The site in question mixes exposed tryptophan and proline rings with amides, hydroxyls and acidic side chains, so a binder must cover nonpolar surface while accommodating the polar groups beside it. It lies on a Streptomyces killer toxin-like beta/gamma crystallin domain-containing protein from Micromonospora, and the binder is an antibody Fv. All structures and binding effects described here are computed, and none is measured.

Target sequence: MAAGVAAAVLGLSTSLVTATAAQAAPDNCQNGQIVGLYANWPNSAMSWLSVCAGTFTVNKSGDLFESNNWSGWFQVGSRKTLFCDNQSLWVTGTPGQNAVVSKVYVSVTRMPGC

Starting Fv: VH: QVQLQESGPGLVKPSETLSLTCTVSGFSDSRIHYHWVRQAPGKGLEWLGVISKYGSTLYNTPFTSRLTISVDTSKNQFSLKLSSVTAADTAVYYCARLVDSVLDHWGQGTLVTVSS VL: EIVLTQSPDFQSVTPKEKVTITCRASQSVSSYLHWYQQKPDQSPKLLIKHASTLESGIPSRFSGSGSGTDFTLTINSLEAEDAATYYCQQSYGSYTTFGQGTKLEIK

Here is the predicted structure of the unmutated complex.
């Protein structure tokens, strides 16, 4: 895989953000339609992002998750949190508080409950 | 290309709520974040808080109980409300755009006087 | 809270001289330190981003240096139009703060 488009488990925790390929099959990839996690919003870059649907192993610390045109869920510990399009969500519910997001599911279609 | 303009009443009575609006033109990037900063006469710059396009906010700690920032995407506007004002809240209020962790565009600023 | 302390608070300077303004952070901000110029009755204008990167359109007589806790803004041959107040700003983490400002006047 070229740099900048690689699985979330690459060992680099720098400002270089890598997209993770979809688990089932790359599908519905949409350039410029980013779903992702900020390390320290608003001043940091995203620590993880995708432009595709799929289930991703992420394991990145962050505080704010932004969905843009996507829906799905993100996971902190055992808790999965639904996200719908056009949302910015504090990953713990507390502004500015960081947690490790272990997995993200980005749905091909709008999630139930959106 | 991006332009920001503050508007609202220039005079507010003590104990009331200061209310301002920032109108943004030329906006197209959803990763852009908007800030409120103020400056008391003859004093330095004080950051108040930030809002995302989708309404998530982070406030400077001294203001968490009095400050509300909100966004109306249909009007390309974001707003500030500061409750229970005193003379210490007299300042020029700026809205500003954050890109790449820097505030690269600022509005003209609007003076709000809290008369005691 | 990360406190930024600028030095000096005020300086009166002859044109063509070199001017140095410092900003000290109460804890490391890495390179997330930025400089702004504010002329009377105007809004702040970005000069230097990320400690040392000159913003597009800013004259090359302006430069910045430092990392961690100690930062410097340098004007190498002051012009009359550089009379202004200068602020440092940190964006380390999610919260931002400004220095108290350095007012620069021309003799």
């Amino acid at each position: 895989m070229a740099a900048g488009v690689a699985a979330a488990v690459l060992g680099l925790s720098t400002s270089l953000v890598t997209a993770t390929a979809a688990q089932a099959a790359p599908d519905n990839c949409q350039n410029g339609q980013i779903v992702g996690l900020y390390a320290n919003w608003p001043n940091s870059a995203m620590s993880w992002l995708s432009v595709c649907a799929g289930t991703f192993t992420v394991n990145k610390s962050g505080d704010l998750f932004e969905s843009n045109n996507w829906s799905g869920w993100f996971q902190v510990g055992s808790r999965k949190t639904l996200f719908c399009d056009n949302q910015s969500l504090w990953v713990t519910g507390t502004p500015g508080q960081n947690a490790v997001v272990s997995k993200v599911y980005v749905s091909v279609t709008r999630m139930p409950g959106c | 290309q991006v332009q920001l303009q503050e508007s609202g009443p220039g005079l507010v009575k003590p104990s009331e709520t200061l209310s301002l609006t920032c109108t943004v033109s030329g906006f197209s990037d959803s990763r852009i974040h908007y800030h409120w900063v103020r400056q008391a006469p003859g004093k330095g710059l004080e950051w108040l808080g930030v809002i995302s396009k989708y309404g998530s906010t982070l406030y400077n700690t001294p203001f968490t109980s009095r400050l509300t920032i909100s966004v109306d995407t249909s009007k390309n506007q974001f707003s500030l409300k500061l409750s229970s004002v005193t003379a210490a809240d007299t300042a020029v209020y700026y809205c500003a755009r954050l890109v790449d962790s820097v505030l690269d565009h600022w509005g003209q600023g609007t003076l709000v006087t809290v008369s005691s | 809270e990360i406190v930024l302390t600028q030095s000096p608070d005020f300086q009166s300077v002859t044109p063509k001289e070199k001017v140095t303004i410092t900003c000290r952070a109460s804890q490391s901000v890495s390179s997330y330190l930025h400089w702004y110029q504010q002329k009377p009755d105007q809004s702040p204008k970005l000069l230097i981003k990320h400690a040392s990167t000159l913003e597009s359109g800013i004259p090359s007589r302006f430069s910045g240096s430092g990392s961690g806790t100690d930062f410097t803004l340098t004007i190498n041959s002051l012009e009359a139009e550089d009379a202004a107040t200068y602020y440092c700003q940190q964006s380390y983490g999610s919260y931002t703060t400004f220095g108290q400002g350095t007012k620069l006047e021309i003799k």

Antibody residues are marked HC (heavy chain) or LC (light chain), and unmarked residues belong to the target. Numbering is sequential along each chain. In the starting model, the initial lead, HC His33 and HC Val50 rest against target Trp41 and Pro42, with CDR-H2 extending toward Ser88 and Pro95, and CDR-H3 and CDR-L3 meeting Asn43.

Assuming the binder acquires HC Ile51Asn and LC Ser94Tyr, the complex is predicted to be far less stable. HC Ile51 only grazes Trp41, whereas LC Ser94, in CDR-L3, hydrogen bonds to Asp63 and the Trp41 backbone. The mutant cannot be placed reliably on the target. A phenol ring may be too large for the serine's niche, but the effects of the two replacements cannot be separated.

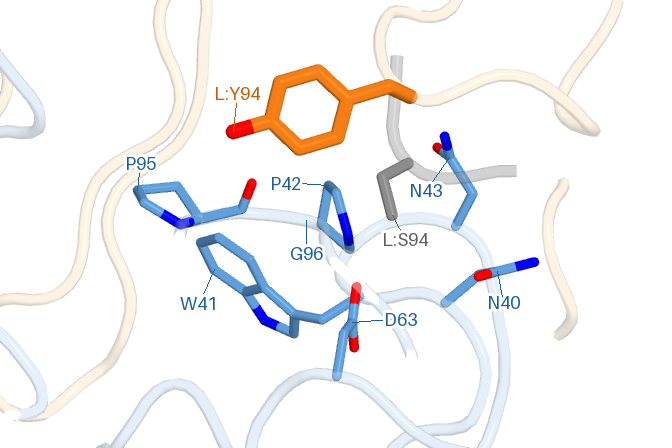
LC Ser94Tyr near target Trp41 and Asp63, with the old side chain gray, the new one orange and target residues blue. Dashes in these pictures mark polar contacts in a single prediction; the text counts only contacts that most of the models share.

When HC His33Tyr is modeled, the complex is strongly destabilized. The CDR-H1 histidine lies against Trp41 and Pro42 and hydrogen bonds to the tryptophan. No dependable binding geometry emerges for the tyrosine, so it is only an inference that the larger ring cannot reproduce this combination of packing and polar contact.

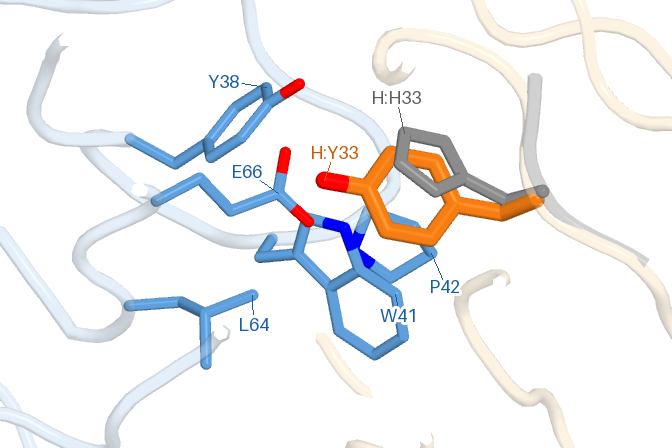
HC His33Tyr, overlaid on the earlier design's pose, with target Tyr38, Trp41 and Pro42.

Predicted affinity for the HC Tyr54Arg mutant drops sharply. The CDR-H2 tyrosine hydrogen bonds to Asn68 and lies across that residue, Asn86, Gln87 and Ser88. The arginine mutant's position on the target is too uncertain for contacts to explain the loss, and the starting design remains the current lead.

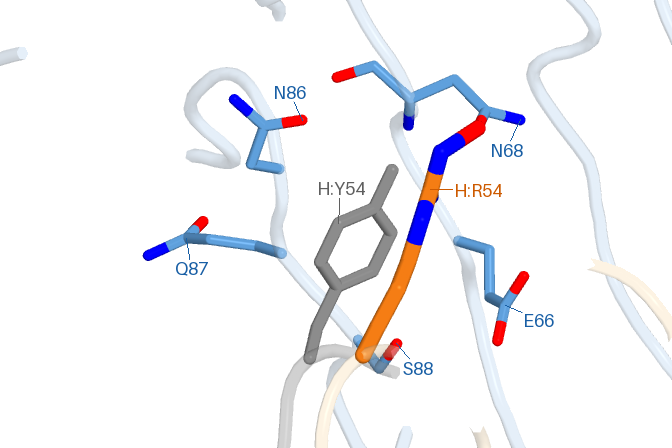
HC Tyr54Arg with target Glu66, Asn68 and Asn86 to Ser88.

Together, HC Ser56Val and HC Leu98Gln push predicted binding upward. In CDR-H2, the valine gives up the serine's hydrogen bond to the Ser88 backbone and nestles among Trp41, Leu64, Ser88 and Trp90, a largely hydrophobic patch. In CDR-H3, the glutamine exchanges the leucine's packing against Pro42 for a hydrogen bond to that residue's backbone. Nearby, HC Tyr54 gains a hydrogen bond to Asn86 and HC Ser101 to the Ser44 backbone, while some packing at Asn43 and Asn68 is lost. Either replacement could account for the gain, and both are carried forward in the current lead.

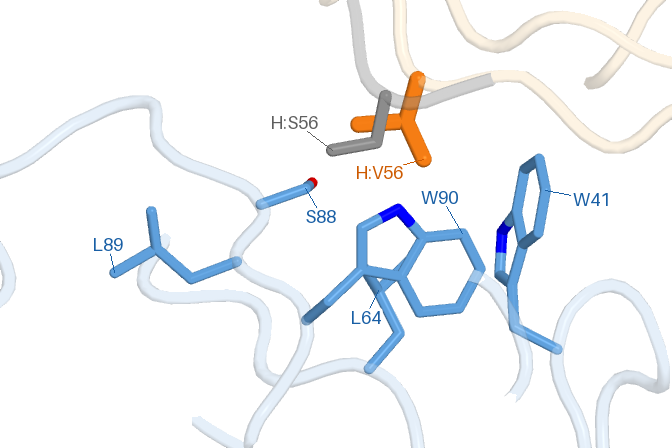
HC Ser56Val with target Trp41, Leu64, Ser88 and Trp90.

With HC Ser101Met and LC Tyr32Phe, affinity is estimated to be lower than that of the current lead. HC Ser101 hydrogen bonds to the side chain and backbone of Ser44, whereas methionine merely rests on Asn43 and Ser44. In CDR-L1, the phenylalanine does not keep the tyrosine's contact with Asn43. Each replacement removes a hydroxyl facing a polar loop, and either may contribute.

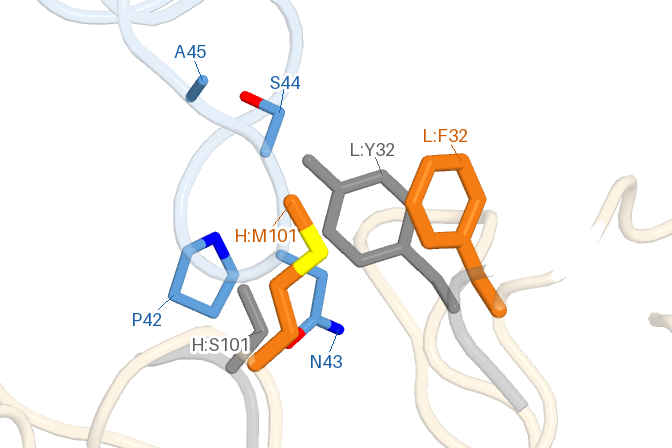
HC Ser101Met and LC Tyr32Phe with target Pro42 to Ala45.

If HC His33Tyr is tested in this newer background, it is expected to come out behind the current lead. Here the tyrosine stays against Trp41 and Pro42 but lacks the hydrogen bond to Trp41. Hydrogen bonds from HC Ser30 to Glu66 and Asn68, and from HC Tyr54 to Asn86, also disappear, although the LC Gly93 backbone gains one to Asn43. Ring packing alone seems an incomplete substitute for the imidazole.

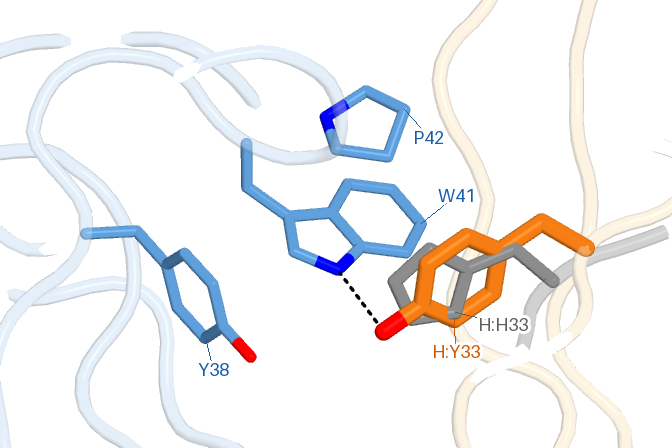
HC His33Tyr with target Tyr38, Trp41 and Pro42.

Assuming the binder acquires LC Tyr32Leu, the modeled complex is less stable. Leucine makes no lasting contact where tyrosine lies against Asn43. HC Tyr54 also loses its hydrogen bond to Asn86, while HC Gln98 gains packing against Pro42. This single replacement suggests that the tyrosine matters, perhaps because its length lets it reach the target loop.

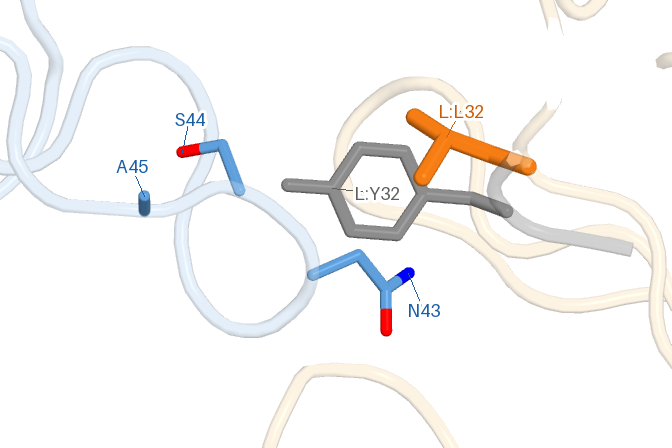
LC Tyr32Leu with target Asn43, Ser44 and Ala45.

When HC Tyr54Lys is modeled, the complex is stabilized. The tyrosine's hydrogen bond to Asn86 and its packing along Asn86 to Ser88 give way to a salt bridge with Glu66, on a target strand. That ion pair apparently also outweighs the loss of HC Ser30's hydrogen bonds and HC Val56's contact with Ser88. Charge alone is an incomplete explanation, since arginine fares badly in the starting design; side-chain shape or the different background may matter. The lysine joins the current lead.

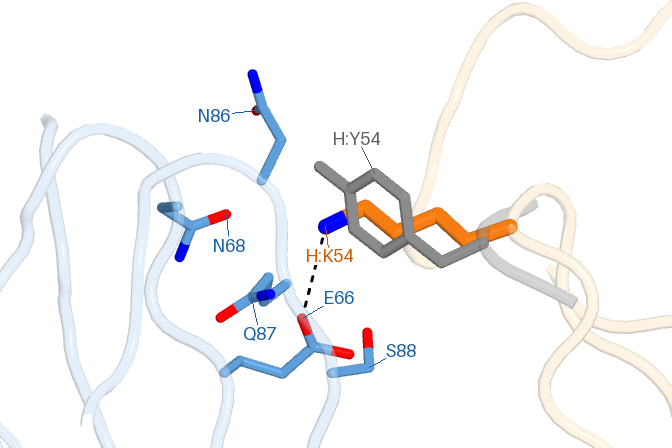
HC Tyr54Lys with target Glu66, Asn68 and Asn86 to Ser88.

Predicted affinity for the mutant combining HC Lys54Tyr and HC Ser101Tyr goes down. The reversion removes the Glu66 salt bridge, and the restored tyrosine finds no persistent partner. HC Tyr101 trades the serine's bonds to Ser44 for packing along Asn43 to Ala45 and a hydrogen bond to the Ala45 backbone. The result fits a useful role for the lysine, although the second replacement may share the cost.

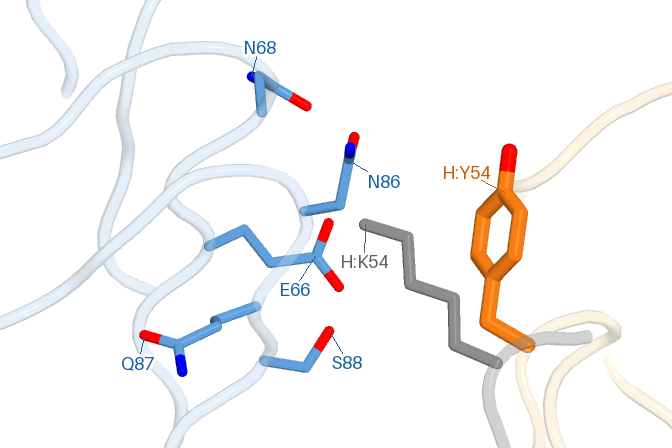
HC Lys54Tyr with target Glu66, Asn68 and Asn86 to Ser88.

On its own, LC Ser94Asp pushes predicted binding steeply downward. Aspartate keeps the serine's contact with Asn40 but loses the hydrogen bonds to Asp63 and the Trp41 backbone, and it brings a negative charge close to Asp63. A carboxylate cannot donate a hydrogen bond as a hydroxyl does, so lost bonding and repulsion probably act together.

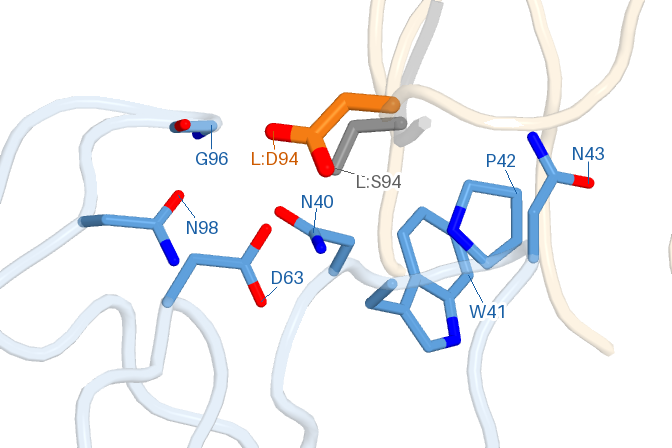
LC Ser94Asp with target Asn40, Trp41 and Asp63.

With HC Thr57Asn and HC Asp100Ser, affinity is estimated to be far lower than that of the current lead. HC Thr57 only brushes Trp41, Trp90 and Pro95, and the asparagine still brushes the tryptophans. HC Asp100 has a marginal contact with Ser44 that serine lacks. These small differences do not explain so large a loss; an effect on the conformation of CDR-H2 or CDR-H3 is possible.

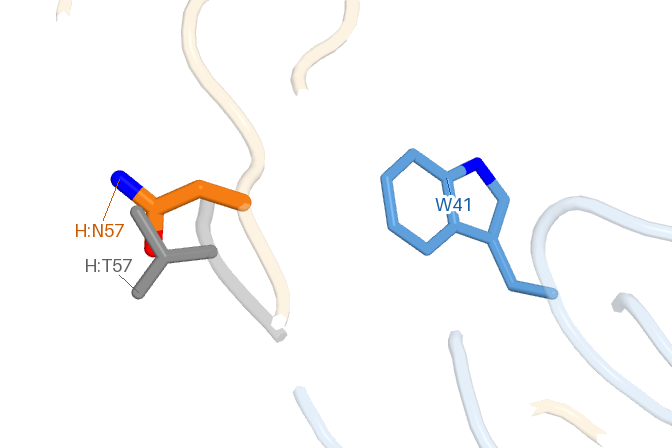
HC Thr57Asn with target Trp41.

If HC Leu58Trp and LC Tyr92Gln are tested together, they are expected to fall far behind the current lead. HC Leu58 sits against Trp90 and Pro95, and the backbone of LC Tyr92 hydrogen bonds to Asn40 and Asn43. The mutant yields no trustworthy bound structure. The indole may crowd the leucine's site, or the glutamine may change how CDR-L3 presents its backbone.

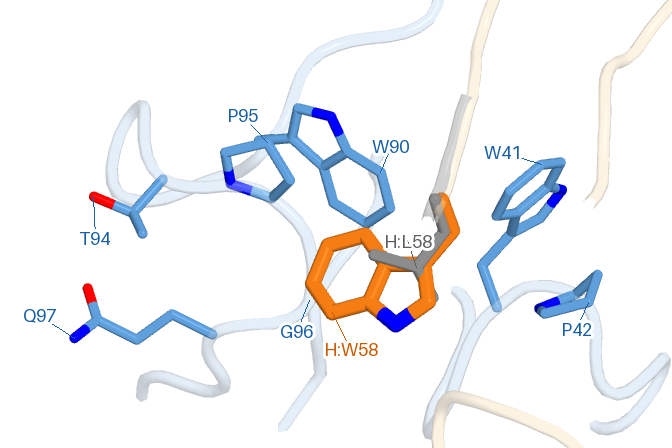
HC Leu58Trp, overlaid on the earlier design's pose, with target Trp41, Trp90 and Pro95.

Assuming the binder acquires HC Ser101Ile and LC Tyr95Asn, the complex is computed to be much less stable. Isoleucine touches Asn43 but has no hydroxyl to keep the bonds to Ser44. The faint contact of LC Tyr95 with Pro95 and Gly96 disappears, and HC Leu58 loses its packing against Trp90. The cost may therefore be spread across several loops and cannot be assigned to one replacement.

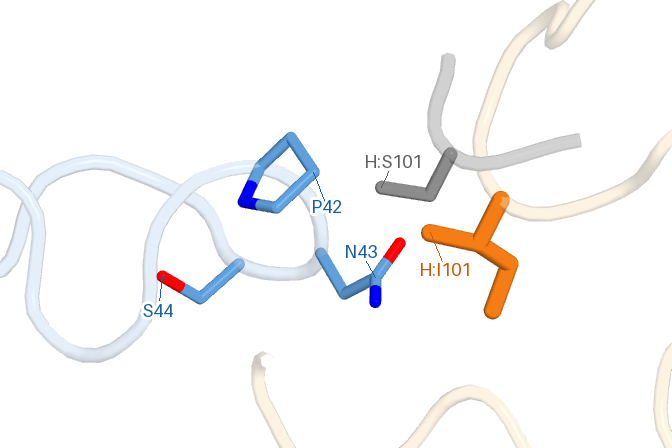
HC Ser101Ile with target Pro42, Asn43 and Ser44.

When HC His33Phe and LC Tyr32Leu are modeled together, the complex is destabilized. Like tyrosine at that position, phenylalanine covers Trp41 and Pro42 without the histidine's hydrogen bond, and the leucine again fails to hold Asn43. Because LC Tyr32Leu is unfavorable alone in an earlier lead, the phenylalanine's own contribution is uncertain.

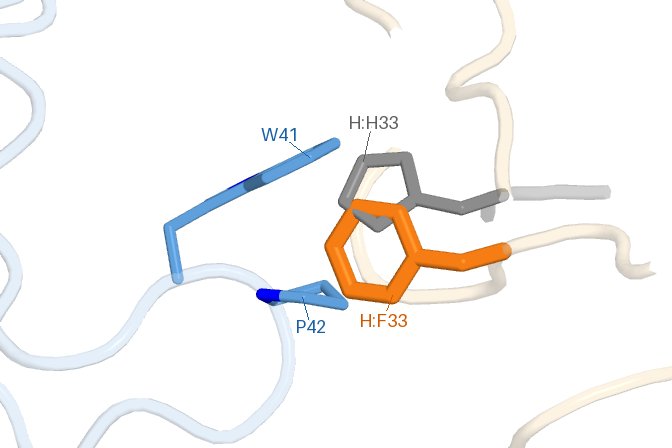
HC His33Phe with target Trp41 and Pro42.

Predicted affinity for the mutant with HC Leu58Ile and HC Ser101Arg stays about the same. Isoleucine keeps the leucine's contact with Trp90 and meets Trp41 in place of Pro95. Arginine gives up the bonds to Ser44 but lies along Asn43 and hydrogen bonds to its backbone. Each replacement may preserve the kind of contact its position needs, or opposing effects may cancel. Neither is carried forward.

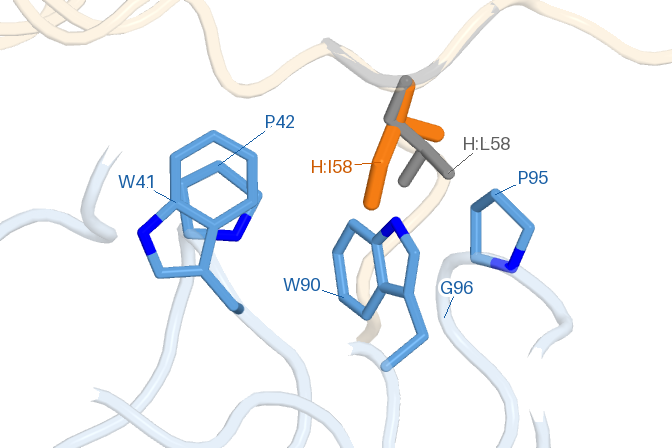
HC Leu58Ile, with the old binder overlaid on the new pose, near target Trp41, Trp90 and Pro95.

In combination, HC Val56Ile and LC Ser94Phe push predicted binding far downward. The valine occupies the patch formed by Trp41, Leu64 and Trp90, and the serine bonds to Asp63 and the Trp41 backbone. The mutant's placement is too doubtful to assign new contacts. Exchanging a hydroxyl for a phenyl ring is the more drastic change, but crowding by the isoleucine cannot be excluded.

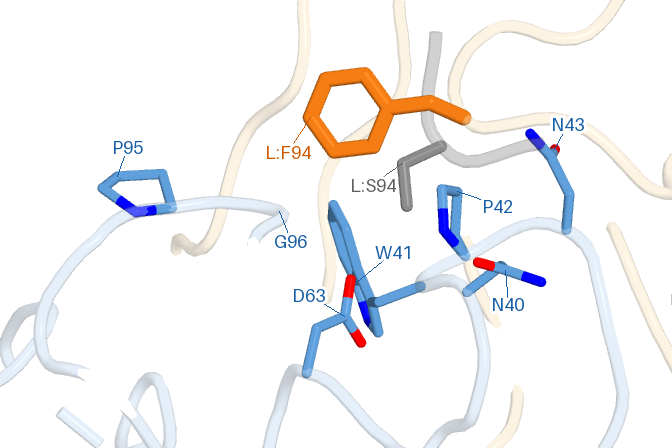
LC Ser94Phe with target Asn40, Trp41 and Asp63.

With LC Tyr32His and LC Ser94Val, affinity is estimated to be much lower than that of the current lead. Histidine does not retain the tyrosine's contact with Asn43. Valine fits against Asn40 and Gly96 but forms none of the serine's hydrogen bonds. Modest size therefore seems insufficient at LC position 94, although the histidine may account for part of the loss.

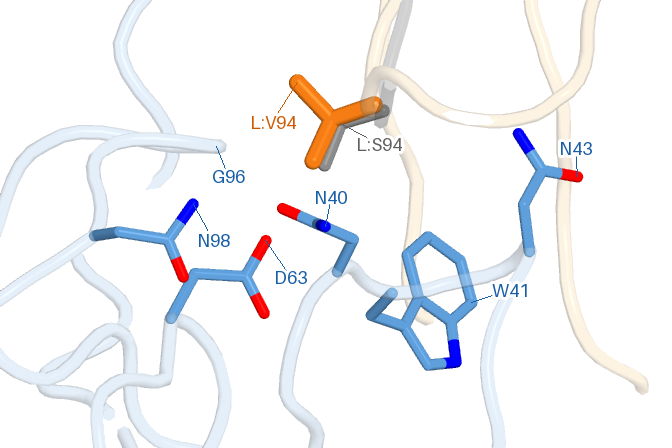
LC Ser94Val, with the old binder overlaid on the new pose, near target Asn40, Asp63 and Gly96.

The best design overall carries HC Tyr54Lys, HC Ser56Val and HC Leu98Gln, with an unchanged light chain. Its predicted binding is far better than that of the starting Fv, and its interface is modeled with moderate confidence.

Final Fv: VH: QVQLQESGPGLVKPSETLSLTCTVSGFSDSRIHYHWVRQAPGKGLEWLGVISKKGVTLYNTPFTSRLTISVDTSKNQFSLKLSSVTAADTAVYYCARQVDSVLDHWGQGTLVTVSS VL: EIVLTQSPDFQSVTPKEKVTITCRASQSVSSYLHWYQQKPDQSPKLLIKHASTLESGIPSRFSGSGSGTDFTLTINSLEAEDAATYYCQQSYGSYTTFGQGTKLEIK

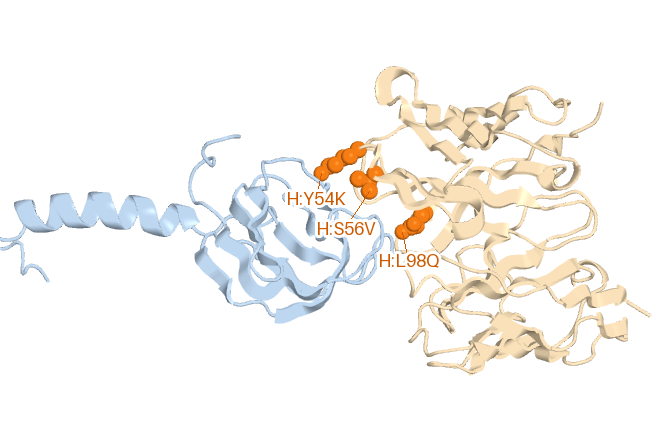
The final complex, with the target pale blue, the binder pale orange and the side chains that differ from the start shown as orange spheres.

The predictions favor a binder that surrounds target Trp41 and Pro42 with packing while supplying hydrogen bonds along their loop. Histidine at HC 33 does both, supported by HC Val50 and HC Ser52. Aliphatic side chains suit the surface around Trp90, with valine at HC 56 and leucine, or possibly isoleucine, at HC 58. Glutamine at HC 98 reaches the Pro42 backbone, though its benefit is seen only jointly with that of HC Val56. Among the other polar contacts, the models prefer lysine at HC 54 opposite Glu66, serine at LC 94 for Asp63 and the Trp41 backbone, and tyrosine at LC 32 against Asn43. HC 101 appears best served by a hydrogen-bonding partner for Ser44 or Asn43.

The predictions disfavor larger rings at HC 33, shorter side chains at LC 32 and, in the starting background, arginine at HC 54. Every mutant that replaces LC Ser94 fares much worse, and placing an acid there, beside Asp63, is enough by itself. Paired replacements also argue, less directly, against hydrophobic residues at HC 101, tryptophan at HC 58, and treating loop residues such as HC Thr57 and HC Asp100 as free to change because they make little contact with the target.